The starting design was a 125-residue nanobody that sat with its second binding loop, CDR2, alongside a short strand of its target, a PAAR domain-containing protein from Betaproteobacteria.

Target sequence: MAQRPVIRKGDTTSHGGVVVTGDETVVIFGQPMARVGDQVTCPRCNGTHVIVEGIETTGSDRKTALEGMKTSCGATLIASQRFYQLG

Starting nanobody: QVQLQESGGGLVQAGGSLRLSCAASGGSSRLNVMGWFRQAPGKEREFVAASVWSGAIEYYADSVRGRFTISRDNAKNTVYLEMNSLKPEDTAVYYCAADRTRGLWALRAHDFTFWGQGTQVTVSS

The two are predicted to dock like this:
Amino acid sequence: MAQRPVIRKGDTTSHGGVVVTGDETVVIFGQPMARVGDQVTCPRCNGTHVIVEGIETTGSDRKTALEGMKTSCGATLIASQRFYQLG
Amino acid sequence: QVQLQESGGGLVQAGGSLRLSCAASGGSSRLNVMGWFRQAPGKEREFVAASVWSGAIEYYADSVRGRFTISRDNAKNTVYLEMNSLKPEDTAVYYCAADRTRGLWALRAHDFTFWGQGTQVTVSS
């Protein structure tokens, strides 16, 4: 199984957007972990955007977002840390 | 034969702050998880916070997020719990807990091998 870095609040998207919410109960190198349903800005797309892909993980009630996964507007998530990976 | 020793408990007024410390000794293996549980009278022991991978990953119970901060001094093999904006509901015996596992677990009490003796925190109104 290919492992991919975990996405956090503050990470960017392929559309130049930013993940603006996260799970404050799980902090990875100082930033909250991102999950399905977390809010994402997008400078290219109108409306409200959220993360729509994730994997099941222990200790979270929502799926954990990984690098390359999609937002509701079709952008891909880009991780800013490469040490903590899941797959 | 890891030993955990807590300190820093005491009596504090609501809205106040306390800092708990837990020093680990007696083992040669890395303790990949160090954290805190608490138990109020008549209640089951509940998870508070944990530091994983020498502090790279921090976990918090919903009831304490934003108020409590866990940190770790790896040179001293010591974990700290900074408790701010304390409420009477935070009154409990606080236990340090640790384990050698490298995985991400449900962080339930039975997942931890090593335990301290506990330190009382009392928050008065």

The backbones of binder residues A56, E58 and Y60 formed hydrogen bonds with those of target F29, V27 and T25 respectively, much as neighbouring strands pair in a sheet. Around this seam, binder Y59 rested on target V26, binder W53 and I57 leaned against target Y84, and R65 of the nanobody framework touched target T25. All structures and outcomes here were computed rather than measured, and real binding may differ.

Each trial made one or more replacements in the incumbent, the best design up to that point. Let's talk first about A56I, at an alanine that lay against target F29. Predicted binding stayed about the same. The isoleucine kept the backbone hydrogen bond and the F29 contact and also reached target F83, while binder R65 picked up target E24. There seemed to be room for a larger hydrophobic side chain, but the added contact brought no clear benefit, and the starting design remained the incumbent.

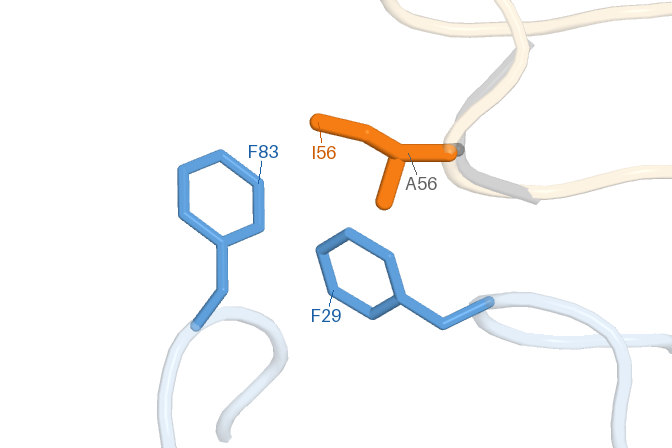
A56I beside target F29 and F83, with the old side chain in gray, the new one in orange and target residues in blue. Dashes in these pictures mark polar contacts in a single prediction; the discussion ignores those that don't recur across predictions.

The second trial was A56V+I57F+Y59D+L104K. The original CDR2 residues touched target F29, Y84 and V26 respectively, while L104, in the binder's CDR3 loop, grazed target T58 and Y84. The verdict was greatly reduced predicted binding, and the variant could not be placed reliably on the target. A charged aspartate would be a poor partner for the nonpolar V26, though any of the replacements could have contributed.

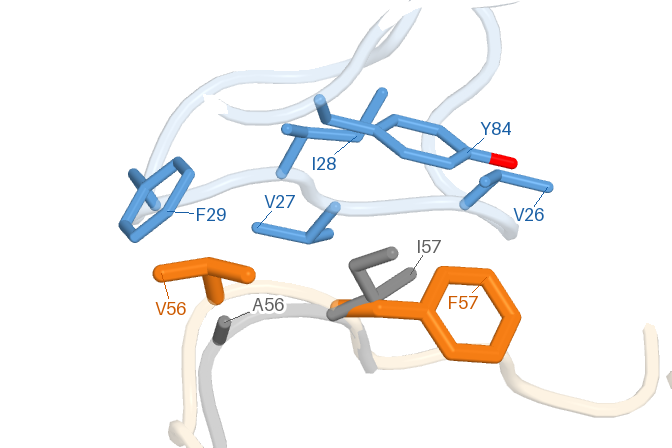
A56V and I57F laid onto the incumbent's pose, near target V26, V27, I28, F29 and Y84.

Next came I57Y+Y59S+L104R+W105T, which changed the CDR2 side chains facing target Y84 and V26, along with CDR3 residues that brushed target T58. Taken as a whole, this variant was predicted to bind far less tightly than the incumbent. No dependable arrangement of the complex emerged. Every replacement made its position more polar or less bulky, which may have left too little hydrophobic surface to meet the target.

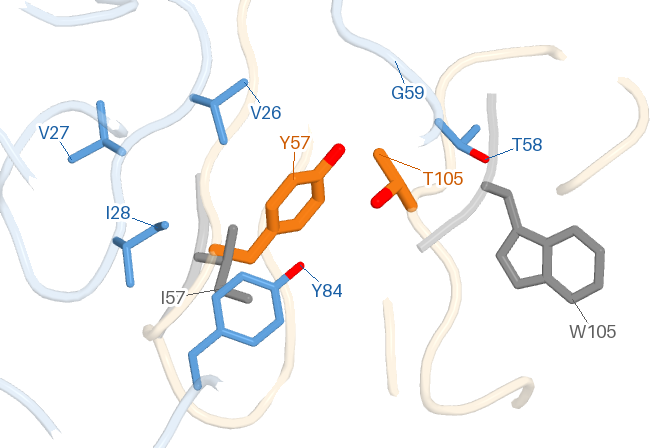
W105T and I57Y laid onto the incumbent's pose, with target V26, V27, I28, T58, G59 and Y84.

The fourth trial isolated Y59S, removing the ring that covered target V26. The predicted outcome was a large loss of affinity, with no trustworthy position for the nanobody. Serine keeps a hydroxyl group but has neither the reach nor the flat face of tyrosine, so the ring's contact with the valine was probably an important support for the seam.

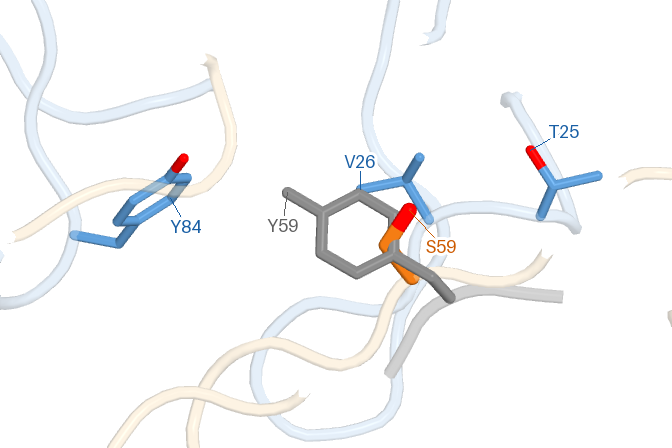
Y59S with target T25, V26 and Y84.

I57R, the fifth trial, put arginine in place of the isoleucine that leaned on target Y84. It was a heavy loss for modelled binding and left the docking uncertain. Arginine can stack on aromatic rings, but this spot also lay near the target's nonpolar V26 to I28 strand, where a long, charged side chain was probably costly to bury.

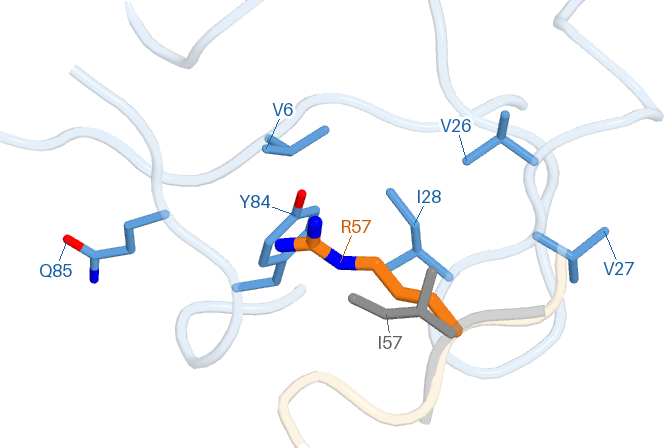
I57R laid onto the incumbent's pose, among target V6, V26, V27, I28, Y84 and Q85.

The sixth trial combined W53M+I57V+Y59E+W105F. Binder W53 and I57 had shared target Y84, Y59 had covered target V26, and W105 had skimmed target T58. Swapped into the incumbent, these replacements severely impaired predicted binding, and no new contacts could be read with confidence. Losing the ring at position 59 was a plausible cause, given Y59S, but its share could not be separated from the rest.

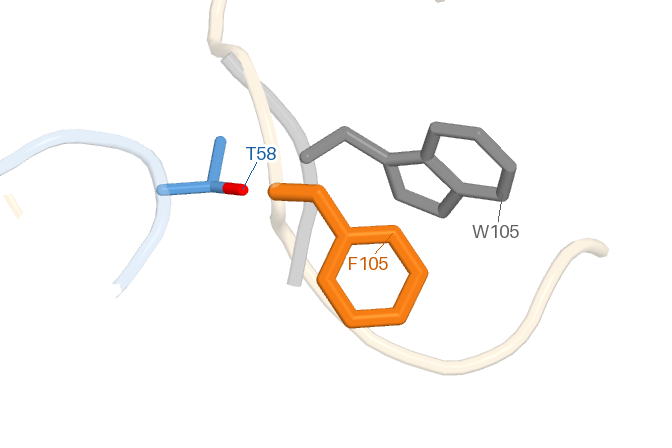
W105F laid onto the incumbent's pose, next to target T58.

Consider next A56V+I57Y+Y59K+W105H, at positions that had met target F29, Y84, V26 and, faintly, T58. The set hurt predicted binding, and the nanobody found no well-defined seat. The drop was smaller than in the earlier trials that changed Y59. Perhaps the hydrocarbon stem of lysine offered V26 some cover, although with four replacements that was only a guess.

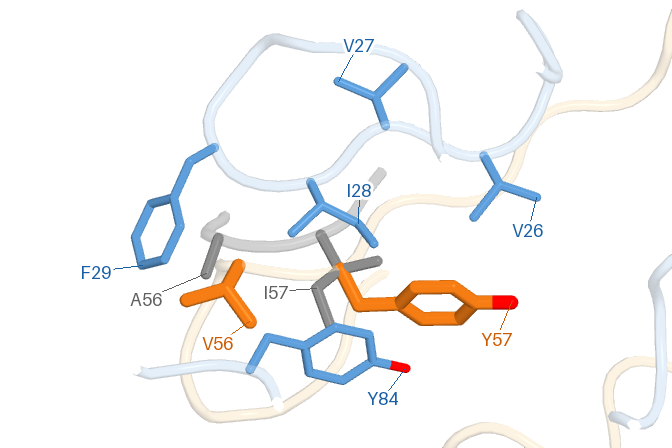
A56V and I57Y with target V26, V27, I28, F29 and Y84.

The eighth trial was W53Y+A56G+L104F+A106L. Binder W53 had rested against target Y84 and A56 against target F29, while L104 had only light contacts and A106 no lasting ones. The computed verdict was reduced binding, without a reliable bound structure. Keeping I57 and Y59 was therefore not enough. A smaller ring at 53 and a flexible glycine at 56 may have loosened CDR2, or the bulkier CDR3 may have fitted poorly.

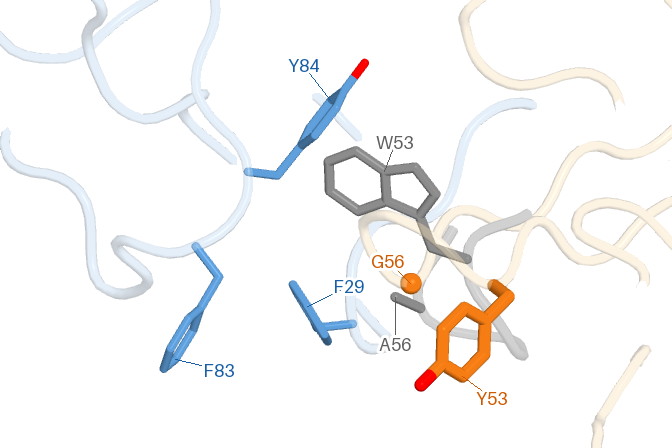
A56G and W53Y with target F29, F83 and Y84.

In the ninth trial, I57M+E58K+L104Y+W105Y altered the isoleucine on target Y84, the glutamate whose backbone paired with target V27, and the CDR3 residues at the edge of target T58. Taken together, they were expected to make the nanobody bind much less tightly. Its placement was unresolved. Reversing the charge at 58 and putting a more flexible side chain at 57 were both possible reasons, as was the pair of tyrosines in CDR3.

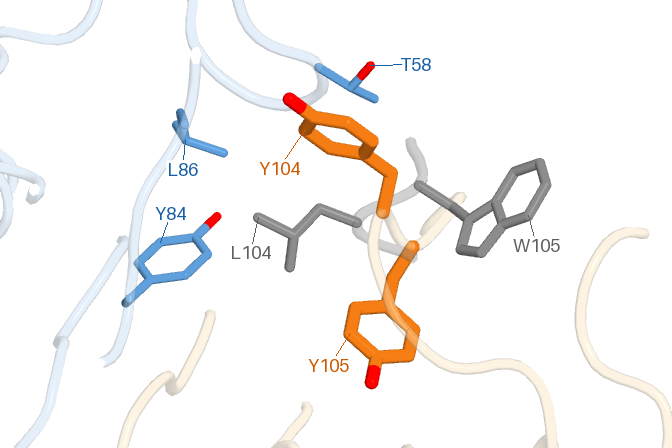
L104Y and W105Y laid onto the incumbent's pose, near target T58, Y84 and L86.

The tenth trial, Y59W, exchanged the tyrosine over target V26 for a larger aromatic residue. The prediction was a loss of affinity, again without a convincing complex. Tryptophan cost less than serine had, which suggested that an aromatic face was useful here but that the size and shape of tyrosine suited the site better.

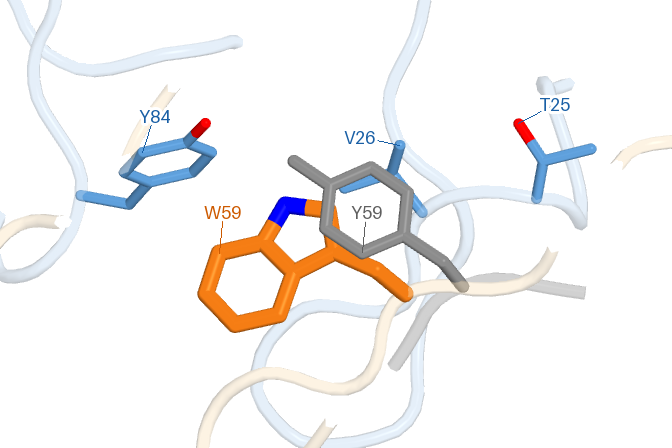
Y59W with target T25, V26 and Y84.

I57L followed, replacing the side chain against target Y84 with its own isomer. It was a loss for predicted binding, though a milder one than I57R, and it gave no firm contacts to inspect. Leucine is about as hydrophobic as isoleucine, so shape was the likelier issue. Isoleucine branches at the beta carbon, right next to the backbone, which favors the extended conformation used in strand pairing.

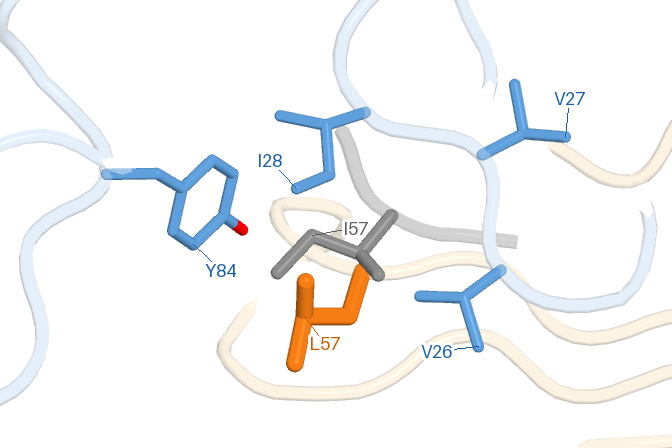
I57L with target V26, V27, I28 and Y84.

The twelfth trial was E58G, at a residue whose only steady contact was its backbone hydrogen bond with target V27. Introduced into the incumbent, the glycine impaired modelled binding, and the nanobody's position became doubtful. Glycine can make the same bond in principle, but its flexibility may have made the paired strand harder to hold in shape.

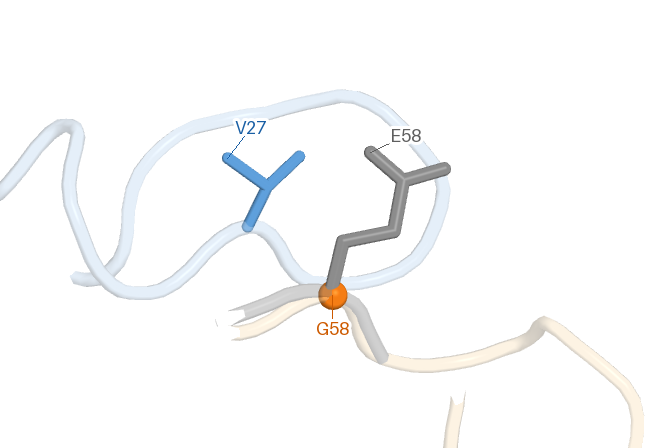
E58G opposite target V27.

Turn now to I57G+Y59Q+L104N+A106P, which replaced the side chains on target Y84 and V26, the lightly touching L104, and A106, which had no regular partner. This combination badly hurt predicted binding, and no credible docking was found. Stripping hydrophobic bulk from both 57 and 59 was a likely cause, and proline may also have reshaped CDR3.

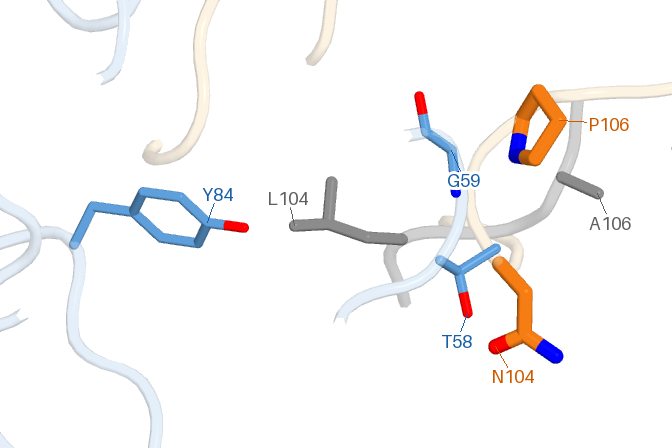
L104N and A106P laid onto the incumbent's pose, near target T58, G59 and Y84.

The fourteenth trial, E58L, returned to the residue paired with target V27 through its backbone. The verdict was weaker predicted binding, with the bound geometry unsettled. Leucine is comfortable in a strand, so flexibility could not account for both this result and E58G. Glutamate's charge or polarity may have mattered, but its contacts did not show why.

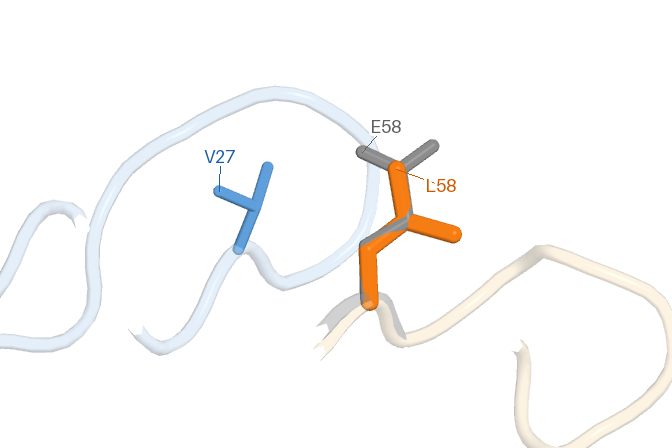
E58L opposite target V27.

The fifteenth trial, A56L+E58D+Y59F+L104F, kept each residue's broad chemical character at positions touching target F29, V27, V26 and, lightly, T58 and Y84. As a group, these replacements were predicted to bind less tightly than the incumbent's residues, and the interface could not be modelled with any certainty. Details such as glutamate's length or tyrosine's hydroxyl might have counted, but the trial isolated neither.

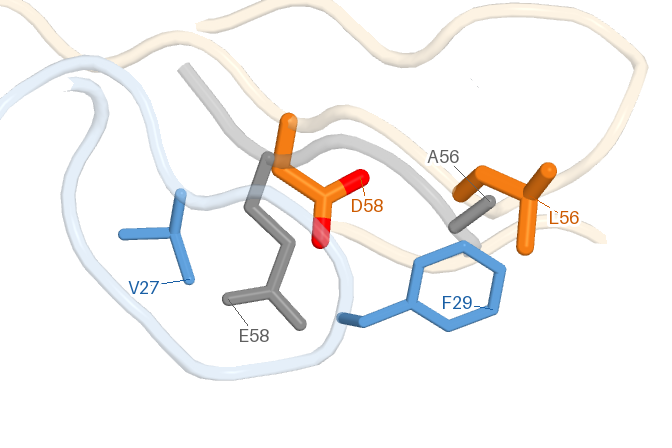
A56L and E58D with target V27 and F29.

The sixteenth trial, L107R, changed a CDR3 leucine that had no consistent contact with the target. The predicted outcome was a large gain of affinity, and the variant became the incumbent. The arginine itself only brushed target G59, but binder I57 now also met target I28, and L104 and W105 sat more closely against the target. So light a touch did not explain so large a gain. Trading a greasy side chain for a charged one may have helped CDR3 adopt a shape that let its neighbours settle in.

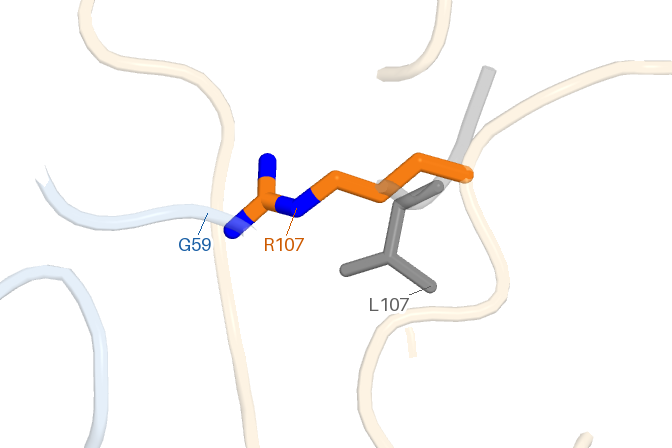
L107R near target G59.

The seventeenth trial added I57V+L104Q+W105F+A106S to the design carrying L107R. In that incumbent, binder I57 lay against target I28 and Y84, L104 against target Y84, and W105 against target V26, T58 and G59, while A106 had no stable partner. Swapped in together, the replacements boosted predicted binding, and all were kept.

Binder V57, beta-branched like isoleucine, held on to target I28 and Y84. Binder Q104 rested on target T57 and hydrogen-bonded to both the backbone and side chain of target T58. Binder F105 made only glancing contact with target T58 and G59, as did S106 with T58, while R107 gained hydrogen bonds to target T25 and the backbone of G59. Polar partners probably suited this threonine-rich loop better than hydrophobic bulk did, though no single replacement could be given the credit.

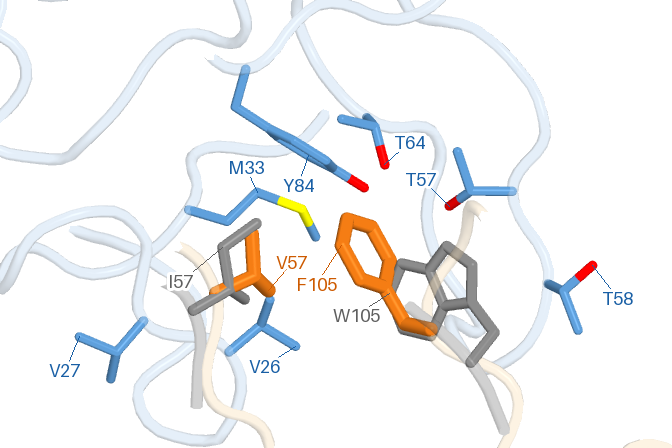
W105F and I57V with target V26, V27, M33, T57, T58, T64 and Y84.

The best design overall was thus I57V+L104Q+W105F+A106S+L107R. It was predicted to bind far better than the starting nanobody, with moderate confidence in the modelled interface.

Final nanobody: QVQLQESGGGLVQAGGSLRLSCAASGGSSRLNVMGWFRQAPGKEREFVAASVWSGAVEYYADSVRGRFTISRDNAKNTVYLEMNSLKPEDTAVYYCAADRTRGQFSRRAHDFTFWGQGTQVTVSS

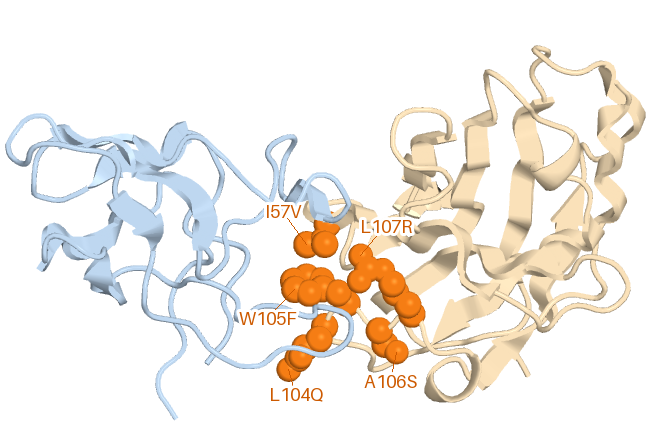
The whole final complex, with the target in pale blue, the binder in pale orange and the side chains that differ from the start as orange spheres.

Against this target, the predictions favored a binder that paired its backbone at 56, 58 and 60 with the target stretch from T25 to F29 and covered the nonpolar side chains nearby. That meant tyrosine at 59 over target V26, and a beta-branched hydrophobic residue, isoleucine or valine, at 57 against target I28 and Y84. Glutamate was preferred at 58, while 56 accepted alanine or isoleucine. In the final model, binder W53 on target F83 and binder R65 on target E24 and T25 flanked the seam.

In CDR3, the predictions favored side chains able to donate hydrogen bonds. Arginine at 107, which ended up reaching target T25 and G59, was the only replacement to help by itself, and glutamine at 104 engaged target T57 and T58 as part of a successful set. The changes to avoid were arginine or leucine at 57, glycine or leucine at 58, and loss of the tyrosine at 59, since every variant lacking it was predicted to bind more weakly.